Q: The target is a tetratricopeptide repeat protein from Actinomycetes, possibly a single domain of it: MVDVDMVIEGGPGWGVHRVTQKMVATDPAIVREAMDRTDNPLDRVGYAIALGEIEEAKGYLAISPDTMRKKIFTGDIAREEGRYVDAARHFSLLLGEAVGTPHEAVVLQHHGKSLFMEGRYGEAVQYLTTALDGLEADGRDEMAIVYTKCALDEARRRIAQDGAAEERA

The starting design is an 80-residue minibinder: MTEEDIEELLENPDEEGVEEVIIYFKVRYRVQMKALERELKESDDEEEAKEIKEEMKEVEEQYEELIEVLEEKLEELEKQ

Predicted starting complex, target first:
């Protein structure tokens, strides 16, 4: 059972876990109902990821239009499957496409999140800080700003925690 | 992409692998420079600001040299 106090709400019944940075369902029934109601396969990908239904997410992804959102979800799914090296490589290449476009900041955010989950905290801070600068300059996606700040705080905490553990060792 | 991935790609380089490494370094350069620019903007200490500017110059020079070498390699592979 997911502790709702540890989750930053993204929508009804789902959010982002403040420690793991994973998309999670706090009320799976509400998420499943929303997933059943939408006709947009990319929305269904997001809901399936929140539900932890990765094979279902892949199915919806396969029939989705080849947009930047699909390309971002492709990397997200690799990350959710624990294929962190694949996800980081995917996002690194996707950033080459996204630089100079309105998509740059969100791709930086997703790349930073993947680096965080792989344990590359110093790099994650660099990418997430750059993402945050872009998101704040745009100002239109307040939830992305909140998620990025949370991920930054946690990445910095992990760096400090690793430093303290090394000193005691 | 990791240093091990880069080393593997450059051990037996082909056009696609070299192109991927070039993209990786161009993006990493952009991210590193923006992080240093932020540090410089937030610095209140003249000595610290000087050190940051020196690091920015070193990073720029290193990436320019690296990317130039990689682009020359890509041109060689394209002629084969």
């Amino acid at each position: 059972m997911v502790d709702v106090d540890m989750v930053i709400e993204g929508g009804p019944g789902w959010g982002v876990h403040r420690v793991t940075q994973k998309m999670v369902a706090t009320d799976p029934a509400i998420v499943r109902e929303a997933m059943d109601r939408t006709d947009n396969p990319l929305d269904r990908v997001g809901y399936a990821i929140a539900l932890g239904e990765i094979e279902e997410a892949k199915g919806y992804l396969a029939i989705s239009p080849d947009t930047m959102r699909k390309k971002i979800f492709t990397g997200d799914i690799a990350r959710e499957e624990g294929r962190y090296v694949d996800a980081a490589r995917h996002f690194s290449l996707l950033l080459g496409e996204a630089v100079g476009t309105p998509h740059e900041a969100v791709v930086l955010q997703h790349h930073g999140k993947s680096l965080f989950m792989e344990g590359r905290y110093g790099e994650a801070v660099q990418y997430l800080t750059t993402a945050l600068d872009g998101l704040e300059a745009d100002g239109r996606d307040e939830m992305a700003i909140v998620y990025t700040k949370c991920a930054l705080d946690e990445a910095r905490r992990r760096i400090a925690q690793d430093g303290a553990a090394e000193e005691r060792a | 992409m990791t240093e091990e991935d880069i080393e593997e790609l450059l051990e037996n380089p082909d056009e696609e692998g070299v192109e991927e490494v070039i993209i990786y370094f161009k993006v990493r350069y952009r991210v590193q420079m923006k992080a240093l620019e932020r540090e410089l903007k937030e610095s209140d200490d003249e000595e610290e600001a000087k050190e940051i500017k020196e690091e920015m110059k070193e990073v720029e020079e290193q990436y320019e040299e690296l990317i130039e070498v990689l682009e020359e390699k890509l041109e060689e592979l394209e002629k084969q």

A: All the structures and changes in binding discussed here are computed, and none has been checked by measurement.

Q: The first mutant changes the binder's Val27 to Trp and Gln32 to Leu. Both lie in its second helix, where Val27 rests against the target's Leu95 and Gln32 grazes the target's Gln126. How does it fare?

A: It scores below the starting design, which remains the working design. The mutant cannot be placed on the target with confidence. Tryptophan may be too bulky for the space valine occupies, but either mutation could be responsible.

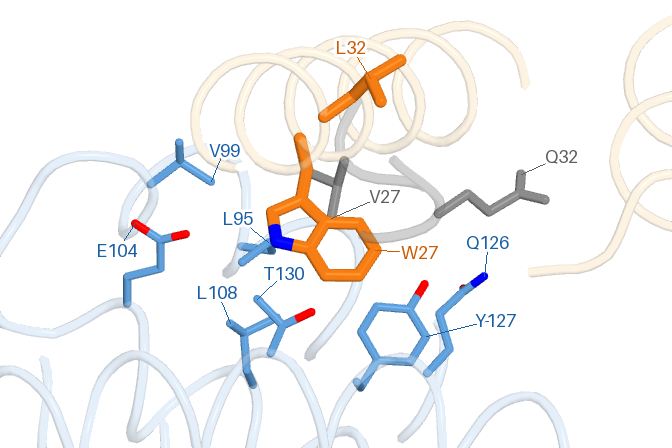
Val27 to Trp and Gln32 to Leu near the target's Leu95, Gln126 and Tyr127, with old side chains gray, new ones orange and target residues blue. Dashes in these pictures mark polar contacts in a single prediction; the discussion ignores those that don't recur across predictions.

Q: In the same helix, Arg30 lies against the target's Val99 and forms a salt bridge with its Glu104. What about Arg30 to Tyr?

A: This mutant scores above the working design and takes its place. Tyr30 rests against both Val99 and Glu104, and hydrogen bonds to the glutamate. The ring probably offers a broad, firm surface to the valine, while the hydroxyl still gives Glu104 a polar partner.

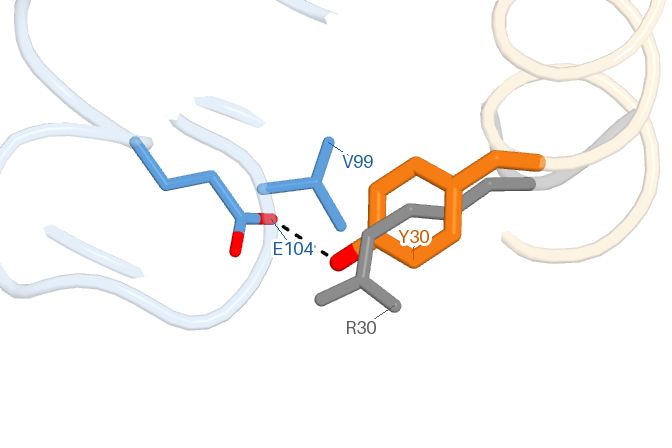
Arg30 to Tyr, with the target's Val99 and Glu104.

Q: What happens with Tyr30 to Ala, at the residue now touching Val99 and Glu104?

A: The mutant scores far below the working design, and no reliable bound arrangement emerges. A methyl group can neither span those residues nor form a hydrogen bond, which suggests that the tyrosine helps anchor the binder. Tyr30 stays.

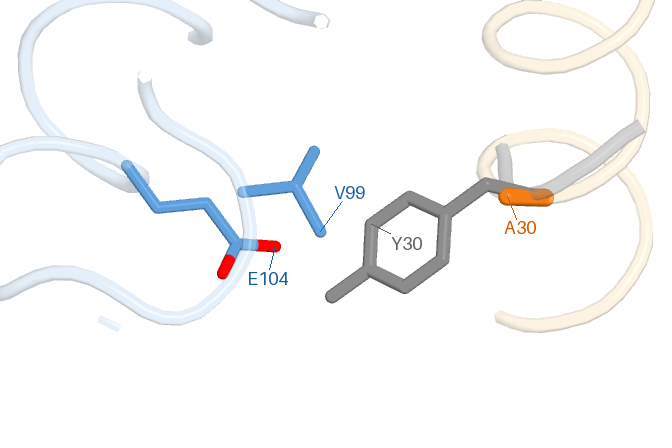
Tyr30 to Ala, beside the target's Val99 and Glu104.

Q: Earlier in the helix, Tyr24 only brushes the target's Ser92. How does Tyr24 to Ile do?

A: It scores far above the working design, so Ile24 is carried forward. The isoleucine settles against Ser92 and the neighboring Leu93, and the binder's Ala35 now reaches the target's Gln126. A compact, branched side chain seems to fit here better than a large ring, perhaps letting the whole helix sit closer.

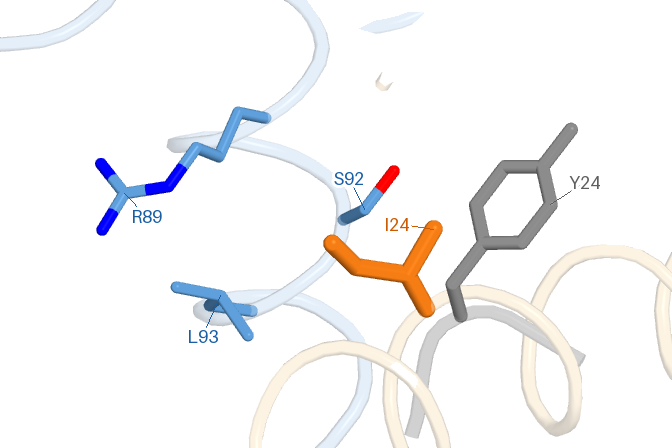
Tyr24 to Ile, with the target's Arg89, Ser92 and Leu93.

Q: The binder's Glu20 makes a salt bridge with the target's Arg89 and leans on Leu93. What does Glu20 to Leu do?

A: The result is far below the working design, and Glu20 is kept. Leucine touches both target residues but cannot pair with the arginine's charge, which is the likely cost. Elsewhere, the binder's Ile24 loses touch with Ser92, and its Arg38 gains a hydrogen bond to the backbone of the target's Thr129.

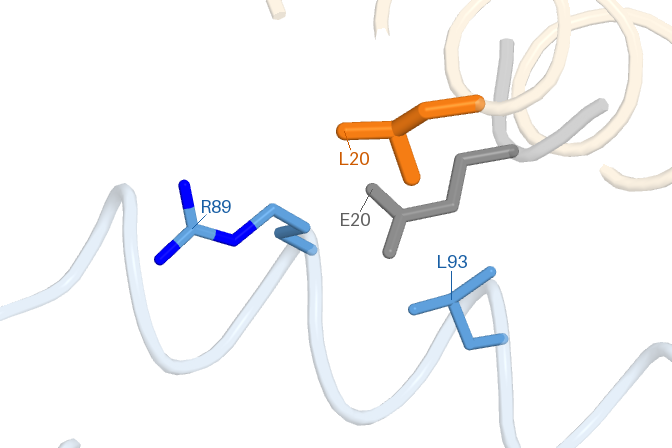
Glu20 to Leu, next to the target's Arg89 and Leu93.

Q: Back at the residue that meets Val99 and hydrogen bonds to Glu104, what about Tyr30 to Lys?

A: Lysine scores far below tyrosine and is dropped. It makes no lasting contact with the target, even though its charge complements Glu104. Arginine does engage this spot, so a flat end group, which it shares with tyrosine, may matter more than positive charge.

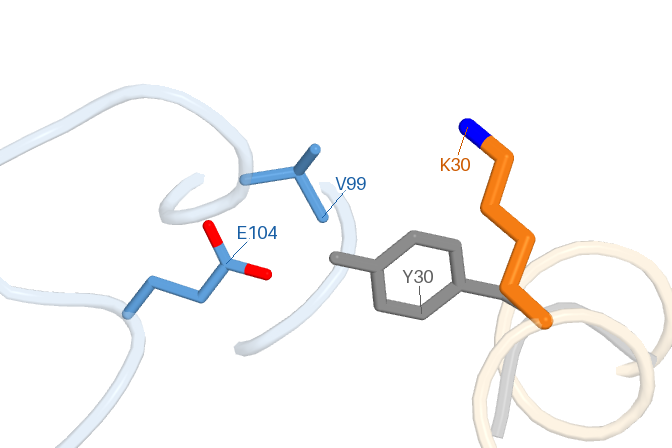
Tyr30 to Lys, with the target's Val99 and Glu104.

Q: One turn along, the binder's Lys34 lies against the target's Thr130. How does Lys34 to Arg compare?

A: It scores about level with the working design, which keeps Lys34. Arginine holds on to Thr130 and adds a salt bridge with Glu104, but the binder's Arg38 loses its contact with Thr129 and a hydrogen bond to Thr130. The gain and the losses may cancel.

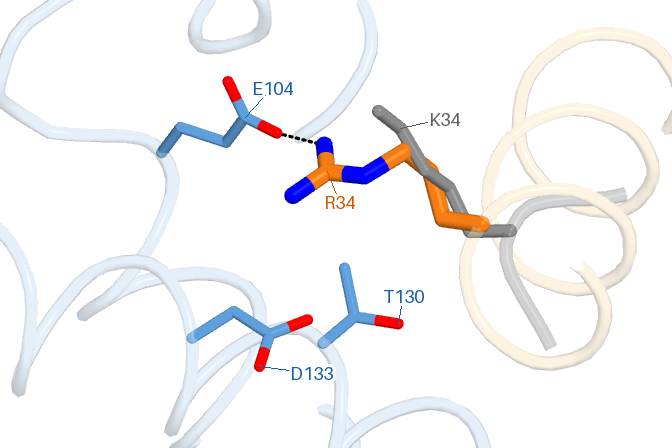
Lys34 to Arg, among the target's Glu104, Thr130 and Asp133.

Q: Another mutant combines Ile23 to Met with Tyr30 to Asn. Ile23 sits against the target's Leu93, and Tyr30 against Val99 and Glu104. What is the outcome?

A: The pair scores far below the working design, and neither mutation is kept. Met23 only skims Leu93, and Asn30 has no stable hold on the target. The binder's Lys34 leaves Thr130 for a salt bridge with Glu104. Losing the tyrosine could be enough, judging by alanine and lysine there, but methionine's share cannot be separated.

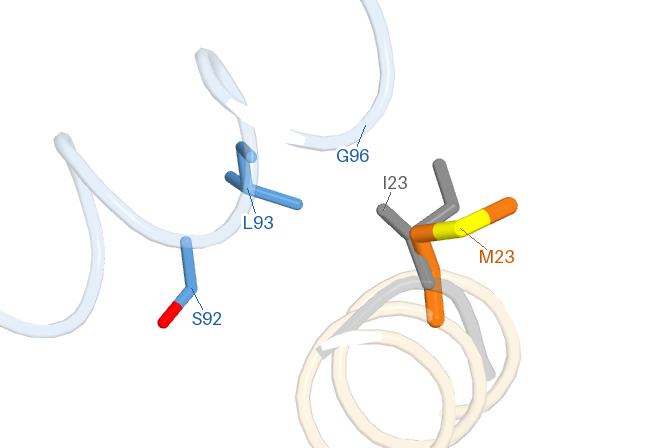
Ile23 to Met, with the target's Ser92, Leu93 and Gly96.

Q: What about Glu20 to Asp, at the residue that pairs with Arg89 and touches Leu93?

A: The two acids score about the same, and Glu20 remains. Aspartate is shorter, yet it keeps the salt bridge and lies against both Arg89 and Leu93. Together with the leucine mutant, this suggests that negative charge matters more here than exact length.

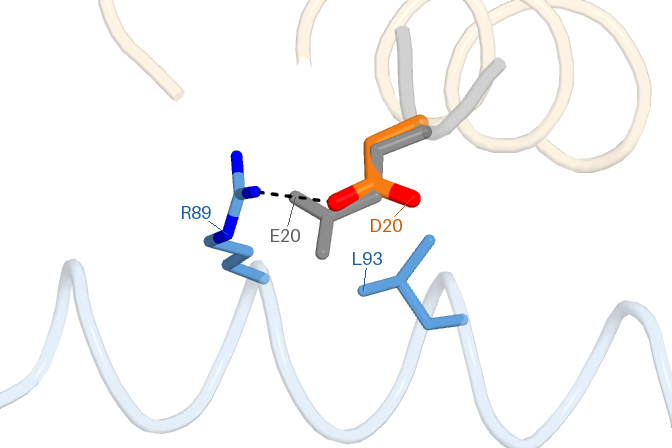
Glu20 to Asp, beside the target's Arg89 and Leu93.

Q: In the binder's third helix, neither Lys53 nor Gln62 keeps any contact with the target. What comes of Lys53 to Arg with Gln62 to Thr?

A: This mutant scores on a par with the working design and is not adopted. The new residues stay clear of the target too, which presumably explains the lack of change.

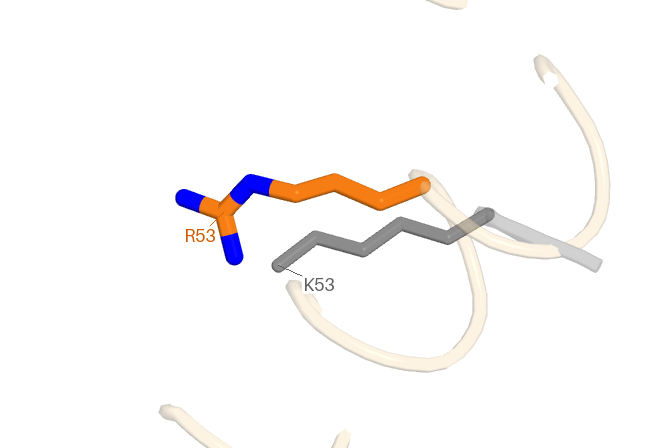
Lys53 to Arg, with no target residue near enough to draw.

Q: Ile23 rests on the target's Leu93. How does Ile23 to Val fare?

A: It scores neither clearly above nor below the working design, so Ile23 stays. Valine still reaches Leu93. Both side chains are branched and hydrophobic, and isoleucine's extra carbon appears to add little.

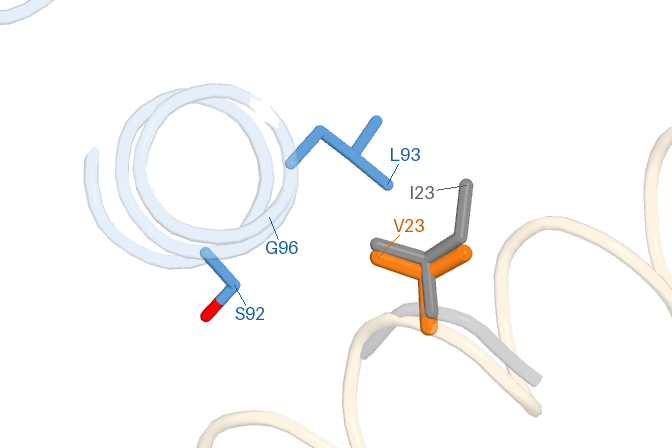
Ile23 to Val, with the target's Ser92, Leu93 and Gly96.

Q: Tyr29 in the binder's second helix and Asp45 in a loop have no consistent partner on the target. What about Tyr29 to Ala with Asp45 to Ser?

A: The mutant scores roughly even with the working design, which is unchanged. Neither replacement engages the target. Although Tyr29 is right next to Tyr30, each step along a helix turns a side chain by about a hundred degrees, so its ring probably points away from the interface.

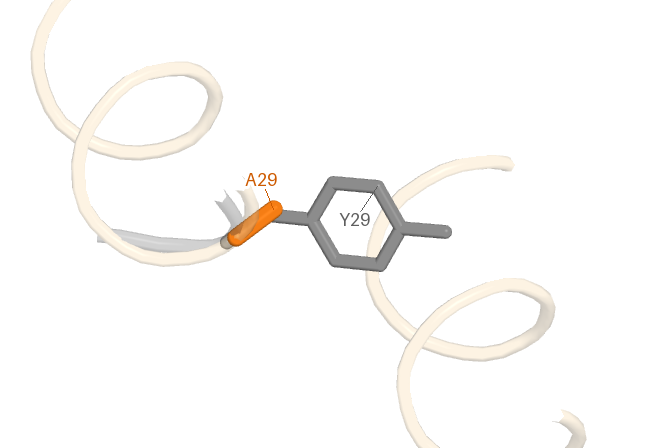
Tyr29 to Ala, with no target residue within drawing range.

Q: And Tyr30 to Asp, again at the residue contacting Val99 and Glu104?

A: That scores below the working design, so tyrosine is retained. The binder takes up a different position, with Asp30 just grazing the target's Tyr127. A short acid is probably unable to cover Val99 and may repel Glu104. The contacts do not explain why the drop is smaller than with alanine or lysine.

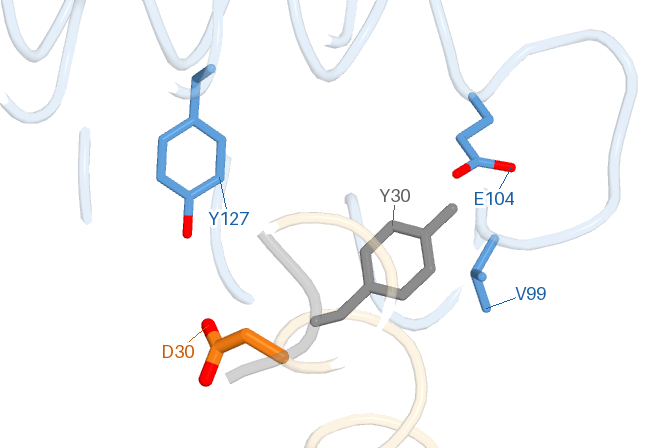
Tyr30 to Asp, with the target's Val99, Glu104 and Tyr127.

Q: The binder's Val27 now touches the target's Ser92 and Leu95, while Val31 lies against Gln126 and Tyr127. What happens with Val27 to Asn and Val31 to Leu?

A: Together they score below the working design, and both valines stay. Asn27 touches and hydrogen bonds to Ser92 but gives up Leu95, while Leu31 keeps the valine's partners.

The binder also moves on the target. Its Ile23 reaches Ser92, and Tyr30 reaches Leu95 and Leu108, but Glu20 parts from Leu93, Ile24 from Ser92 and Ala35 from Gln126. Either a polar group beside Leu95 or extra bulk at position 31 could be unseating the helix.

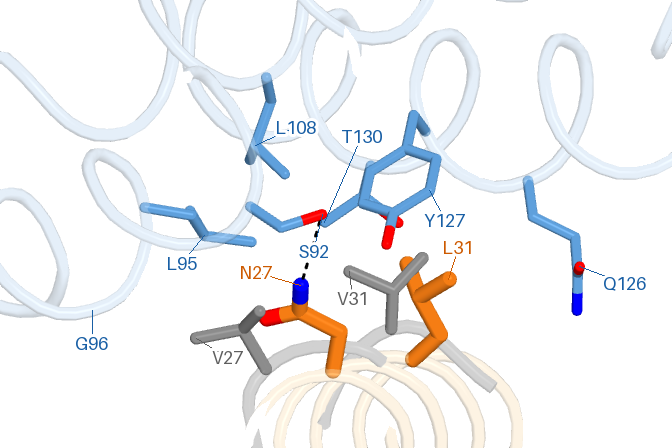
Val27 to Asn and Val31 to Leu, with target residues including Ser92, Leu95, Gln126 and Tyr127.

Q: Gly17, early in the second helix, holds no contact with the target. Arg38 touches the target's Thr129, hydrogen bonds to Thr130 and forms a salt bridge with Asp133. What about Gly17 to Glu with Arg38 to Leu?

A: This mutant scores above the working design and replaces it. Leu38 lies against Thr129 and Asp133 without the polar bonds, and Glu17 stays off the target. Leucine may fit more snugly than a flexible arginine, or replacing glycine may steady the helix. Neither mutation appears alone, so the credit cannot be assigned.

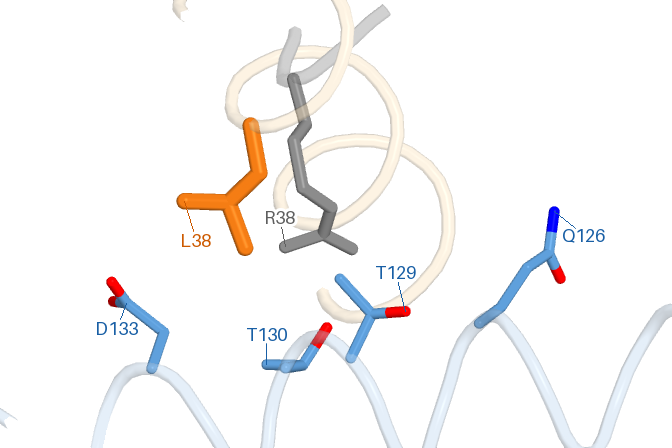
Arg38 to Leu, with the target's Gln126, Thr129, Thr130 and Asp133.

Q: Which design is best overall?

A: It is the one carrying Gly17 to Glu, Tyr24 to Ile, Arg30 to Tyr and Arg38 to Leu. It scores far above the starting design, and its interface is predicted with confidence.

Its sequence is: MTEEDIEELLENPDEEEVEEVIIIFKVRYYVQMKALELELKESDDEEEAKEIKEEMKEVEEQYEELIEVLEEKLEELEKQ

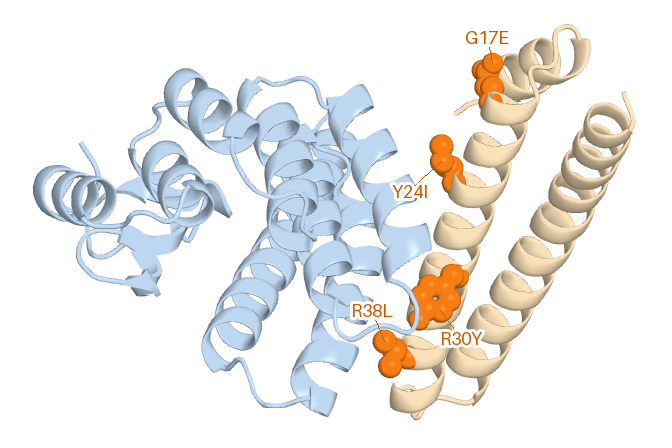
The whole final complex, with the target pale blue, the binder pale orange and the side chains that differ from the start as orange spheres.

Q: What does this target want from a binder?

A: The predictions favor one helix face, running from binder position 20 to 38. Position 20 needs an acid, Glu or Asp, for the target's Arg89. Branched hydrophobic residues suit the target's Ser92, Leu93 and Leu95: Ile or Val at 23, Ile at 24 and Val at 27. Tyrosine is the best residue tried at 30, covering Val99 and hydrogen bonding to Glu104.

Further along, Val31 meets the target's Gln126 and Tyr127, Ala35 meets Gln126, and either Lys or Arg serves at 34 against Thr130. Leu38 is favored in combination with Glu17, so a salt bridge to Asp133 looks dispensable. The binder's Arg28 sits near the like-charged Arg120 of the target, with an untested effect.

The predictions argue against losing the charge at 20, keeping tyrosine at 24, or putting a short residue or lysine at 30. They also disfavor Trp or Asn at 27, though each is seen only alongside another mutation.